# Nanobody designs against ribosomal protein L14

The target is eukaryotic ribosomal protein L14: MIFVRSFFEVADNTGATGAKCIKVVRKRTQSNFCVGDFLIVAIQTAKPRKKVKKGEVRQAVLIRQKKKIVRPDGFILCFSNNSIVLINKQKNPLGTRIKGPVAQELRKNKYMKVISMAQAVI

The starting nanobody, numbered sequentially along its chain: QVQLVESGGGLVRPGGSLRLSCAASGSISSIDILGWYRQAPGKQRELVARIYRDGRIEYADSVKGRFTISRDNAKNAVYLQMNSLKPEDTAVYYCNAIIAREGLDEYWGQGTQVTVSS

All structures and outcomes here are computed rather than measured, with each design judged at its predicted interface.

Design 1. Y52F ranks lower than the starting nanobody, which remains the template, the best design so far and the basis for the next substitution. In CDR2, phenylalanine rests against target I22 just as tyrosine does. Elsewhere, binder R53 comes close to the similarly charged target K23, and binder L104 loses its backbone hydrogen bond to target Q59. These indirect changes may account for the drop.

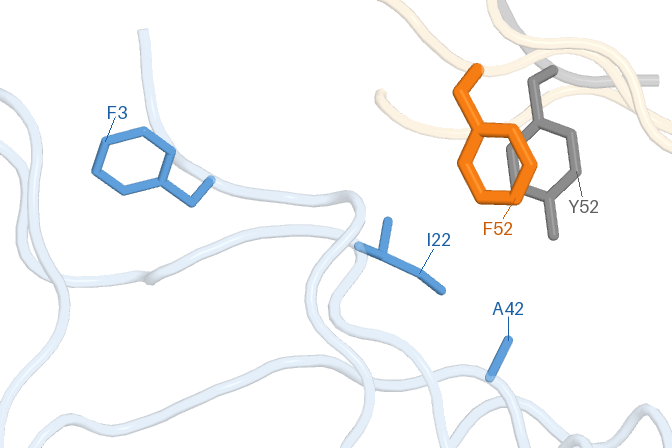
Y52F with target F3, I22 and A42, showing the old side chain in gray, the new one in orange and target residues in blue. In every panel, a dashed line is a polar contact in that particular model; the description keeps to bonds found in a majority of the models.

Design 2. E106Q ranks higher and becomes the template. The CDR3 glutamate has no consistent partner on the target, whereas glutamine forms a hydrogen bond with the backbone of target V57. An amide can donate a hydrogen bond where a charged carboxylate cannot, which probably makes it a better match for this stretch of strand.

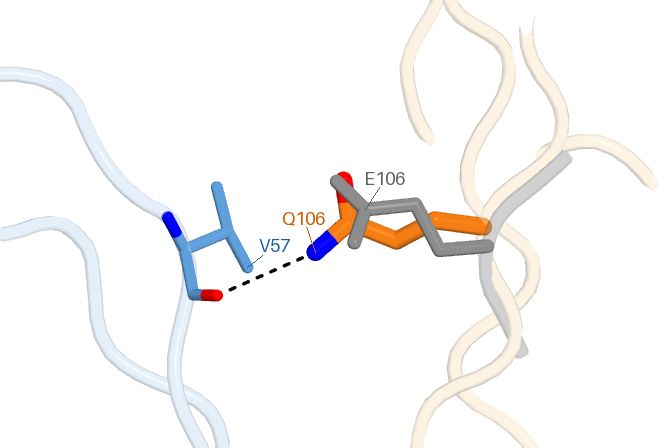
E106Q beside target V57.

Design 3. L104Y ranks far lower and is discarded. In CDR3, L104 lies against target I40, V57, R58 and Q59, and its backbone hydrogen-bonds to Q59. With tyrosine, the prediction finds no reliable placement for the nanobody. The original contacts suggest an important position, but there are no dependable new ones to explain the result.

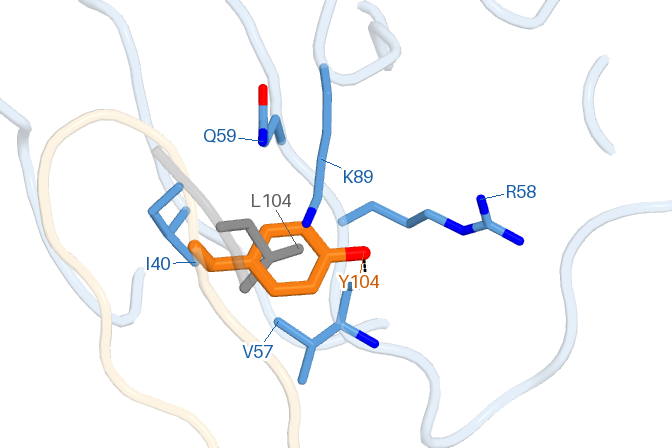
L104Y among target I40, V57, R58, Q59 and K89.

Design 4. R101E leaves the ranking about the same, so the template keeps arginine. Either side chain at this CDR3 position only grazes target K23 and V25. Reversing the charge near a lysine might seem useful, but no salt bridge forms, and the position appears too peripheral for its charge to matter much.

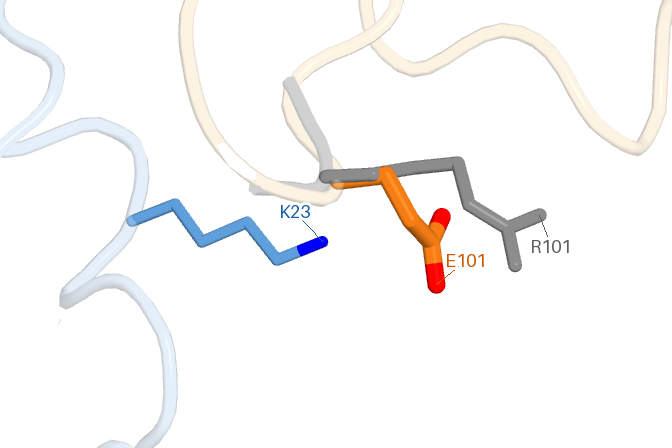
R101E near target K23.

Design 5. D105Q ranks about level with the template and is not kept. The CDR3 aspartate forms a salt bridge with target K89, while glutamine makes no lasting contact. Binder R56 meanwhile settles against target F3. Either the salt bridge contributes little or the new contact offsets its loss.

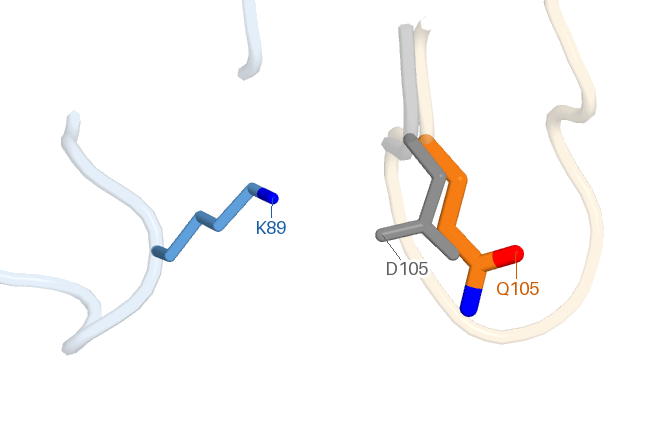
D105Q near target K89.

Design 6. With A100L the design ranks higher, and the template now carries both L100 and Q106. Alanine at this CDR3 position touches target I40 and makes a backbone hydrogen bond to target K23. Leucine preserves both interactions and also lies against K23. The longer nonpolar side chain probably covers more of the surface offered by I40 and the hydrocarbon portion of the lysine.

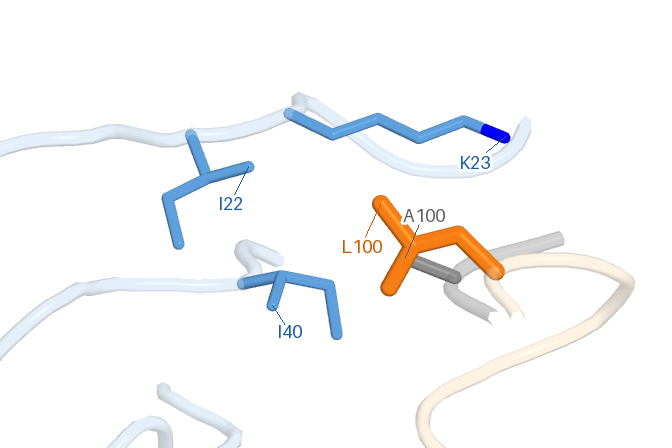
A100L with target I22, K23 and I40.

Design 7. I33S ranks lower, and isoleucine stays. I33 in CDR1 makes a hydrophobic contact with target I22, whereas serine has no stable contact with the target. A short, polar side chain seems a poor replacement where one isoleucine shields another from water.

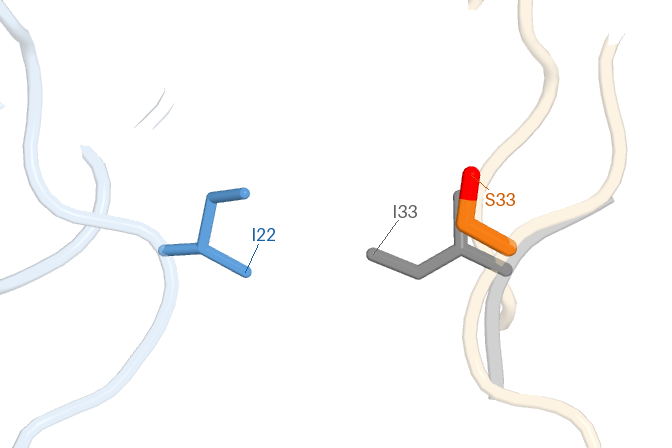
I33S beside target I22.

Design 8. L104F makes little difference to the ranking and is not adopted. Phenylalanine covers the same target residues as leucine: I40, V57, R58 and Q59. Its backbone hydrogen bond goes to target K89 instead of Q59, and binder Q106 loses its bond to the V57 backbone. The site appears to accept a ring with some rearrangement of CDR3, but with no net benefit.

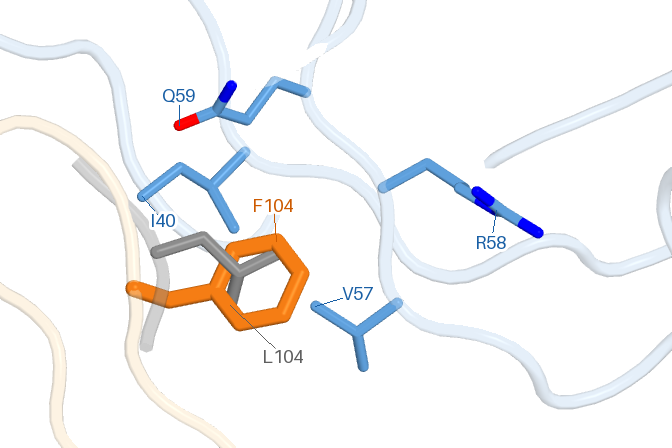
L104F against target I40, V57, R58 and Q59.

Design 9. I98T ranks about the same, leaving the template unchanged. I98 in CDR3 rests on target V57, and the smaller, more polar threonine does not maintain that contact. The hydrogen bond from binder Q106 to the V57 backbone also disappears. The contacts do not explain why these losses cost so little.

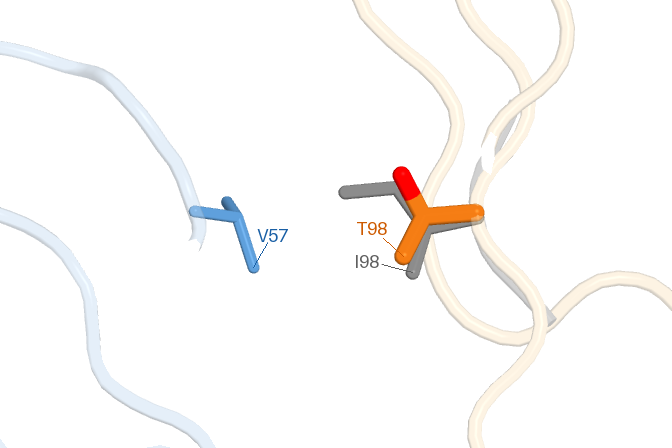
I98T beside target V57.

Design 10. Y52I also ranks level with the template and is set aside. In this template Y52 only brushes target I22, and isoleucine has no persistent contact, while binder R56 gains a hydrogen bond to the I22 backbone. There may be little to lose at position 52 here. Since isoleucine also lacks a hydroxyl, the earlier Y52F result does not establish a general need for one.

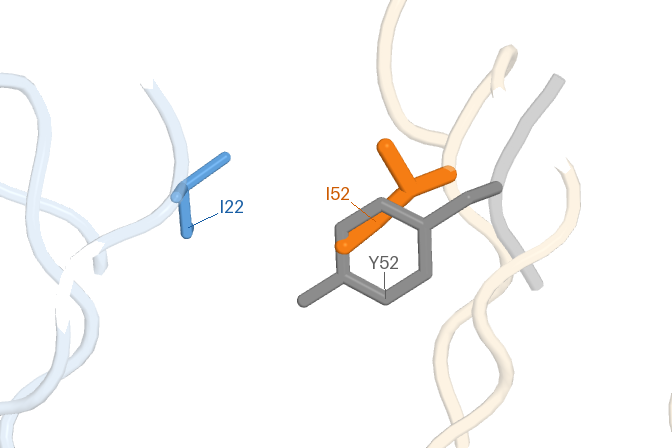
Y52I near target I22.

Design 11. L100K ranks far lower, so leucine is retained. L100 sits against target K23 and I40, with a backbone hydrogen bond to K23, but the lysine variant cannot be placed on the target with confidence. Plausibly, a positive charge is unwelcome between a target lysine and a hydrophobic side chain, though no reliable structure supports that reading.

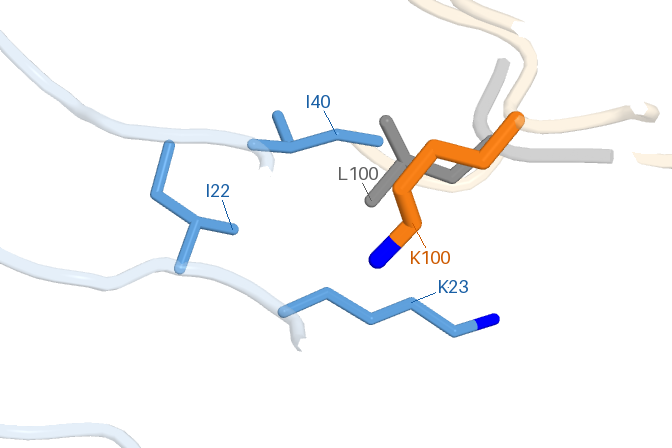
L100K with target I22, K23 and I40.

Design 12. For D105L the ranking is essentially unchanged, and aspartate stays. The salt bridge with target K89 gives way to a glancing leucine contact. Binder D32 gains a contact with target M1, and binder L104 loses its backbone hydrogen bond to target Q59. Together with D105Q, this suggests that the salt bridge is dispensable.

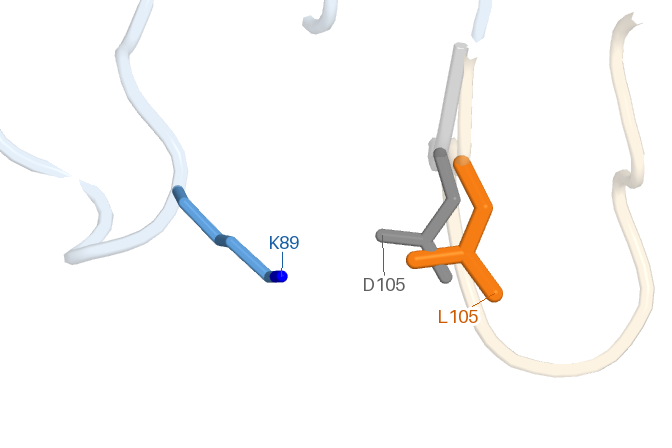
D105L near target K89.

Design 13. L104Y, now on the template containing L100, ranks about the same and is not carried forward. Tyrosine covers target I40, V57, R58 and Q59 as leucine does, and extends to K89. It hydrogen-bonds to the V57 backbone, while its own backbone bonds to K89 in place of Q59. Binder Y52 and R56 gain contacts with target F3, and binder L100 with target M1, but Q106 loses its bond to V57. The only sequence difference from design 3 is A100L, so that leucine may steady the loop enough to tolerate tyrosine.

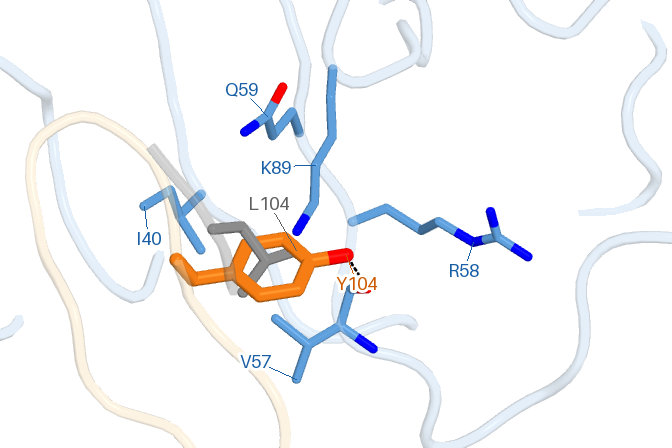
L104Y on the L100 template, with target I40, V57, R58, Q59 and K89.

Design 14. L104E ranks lower and is dropped. Glutamate still touches target I40 and V57, but loses leucine's contacts with R58 and Q59, including the backbone hydrogen bond. It forms no salt bridge with nearby target R58 or K89. The likely cost is poorer coverage of the site, together with an unpaired charge against nonpolar residues.

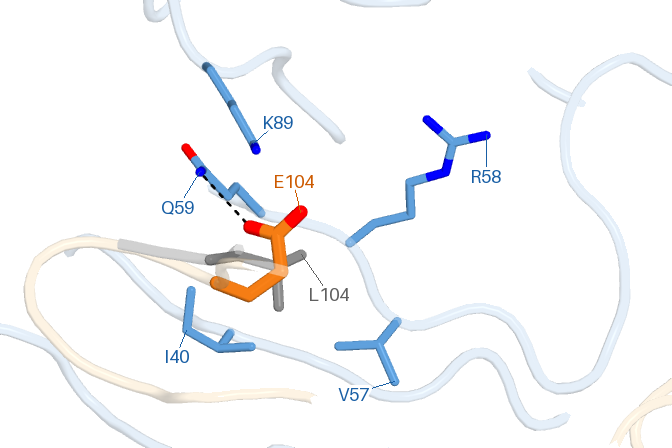
L104E among target I40, V57, R58, Q59 and K89.

Design 15. The L100E design ranks lower, and the template again keeps leucine. Glutamate forms a salt bridge with target K23 and touches V25 and I40, but leucine's close fit against K23 and the backbone hydrogen bond to it are lost. Charge pairing may explain why glutamate fares less badly than lysine, yet it does not seem to make up for those losses.

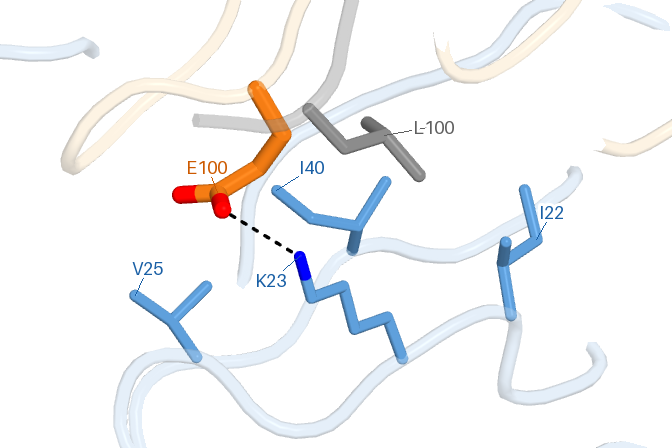
L100E with target I22, K23, V25 and I40.

Design 16. R50G ranks lower and is not kept. The CDR2 arginine reaches across to hydrogen-bond with the backbone of target G55, while glycine has no regular contact with the target. Losing that bond probably contributes, and removing the whole side chain may also leave a gap or loosen this part of the nanobody.

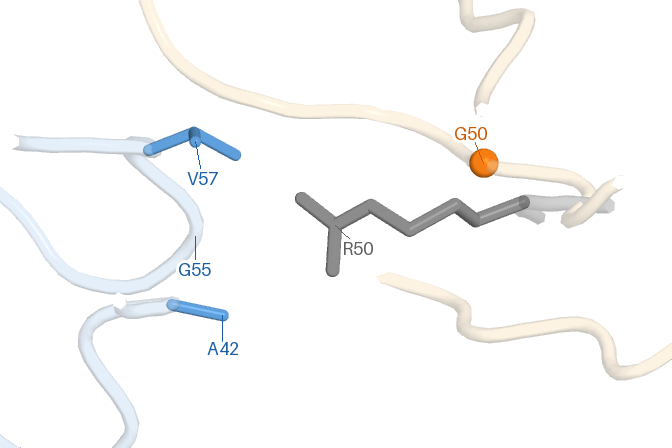
R50G with target A42, G55 and V57.

Design 17. L104W ranks far lower, so L104 remains. Tryptophan touches target I40 and V57 but gives up leucine's contacts with R58 and Q59 and the backbone bond to Q59. Binder D105 also loses its salt bridge to target K89, and binder Q106 its bond to V57. Given that phenylalanine and tyrosine are tolerated on this template, the larger indole may be too bulky and displace this stretch of CDR3.

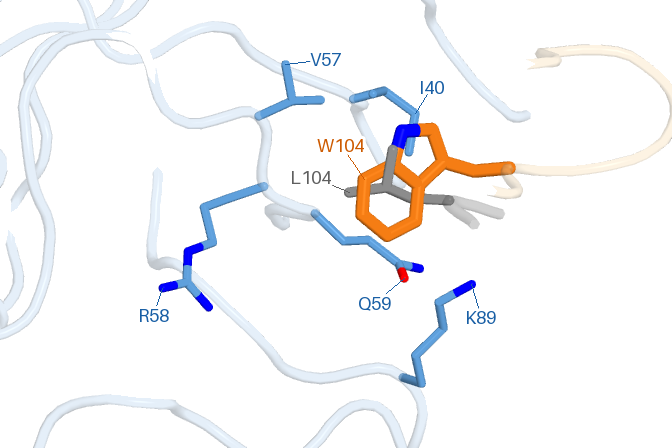
L104W among target I40, V57, R58, Q59 and K89.

Design 18. R56Y ranks higher and becomes the template. In CDR2, R56 makes only a marginal contact with target V4, whereas tyrosine lies against target R5. Binder D32, Y52 and R53 also gain contacts with target F3. A neutral aromatic ring is a plausible improvement over a positive charge beside an arginine, and it may help CDR1 and CDR2 settle around the target's N-terminal loop.

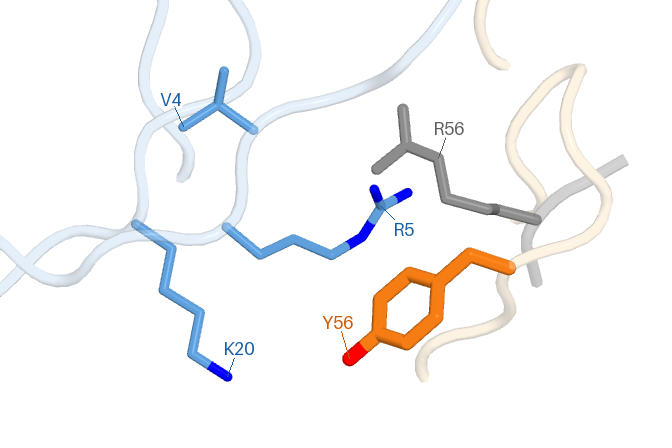
R56Y with target V4, R5 and K20.

The best design overall combines E106Q, A100L and R56Y. It ranks far higher than the starting nanobody, and its interface is predicted with confidence.

Its sequence is: QVQLVESGGGLVRPGGSLRLSCAASGSISSIDILGWYRQAPGKQRELVARIYRDGYIEYADSVKGRFTISRDNAKNAVYLQMNSLKPEDTAVYYCNAIILREGLDQYWGQGTQVTVSS

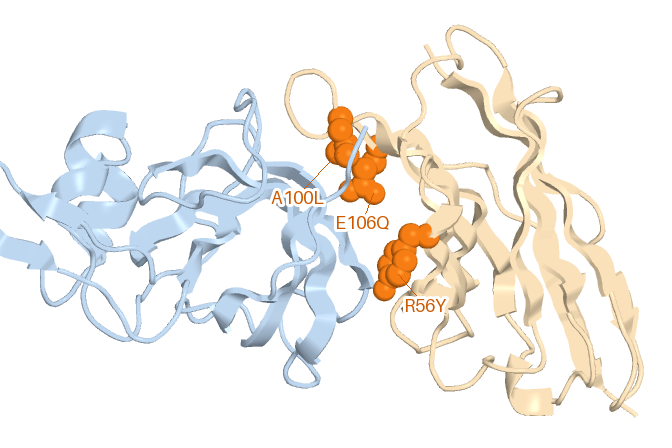
The final complex, with the target in pale blue, the binder in pale orange and side chains that differ from the start as orange spheres.

Against this target, the predictions favor nonpolar side chains on the strand surface around target I22, I40 and V57. Binder I33 covers I22, L100 lies against F3, K23 and I40, and L104 spans I40 and V57 through Q59. Leucine is the best residue tried at position 100. At 104, phenylalanine and tyrosine match it when L100 is present, but do not improve on it.

The predictions also favor hydrogen bonds to the target's backbone, from binder R50 to G55 and from Q106 to V57, and a neutral aromatic side chain at position 56 beside target R5. In the final model, binder framework residues add support, with Y37 bonding to the backbone of target G55, L47 resting against G55, and Q44 against K53.

Although the target surface is rich in positive charge, adding acidic residues brings no predicted gain at the positions tried. Binder D54, E102 and D105 pair with target R5, R26 and K89, respectively, but only D105 is tested, and it is replaceable. Position 101 tolerates charge reversal, and 98 tolerates threonine. The substitutions the predictions disfavor are a charged residue at 100, glutamate or tryptophan at 104, tyrosine at 104 with A100, serine at 33, glycine at 50 and, on the starting nanobody, phenylalanine at 52.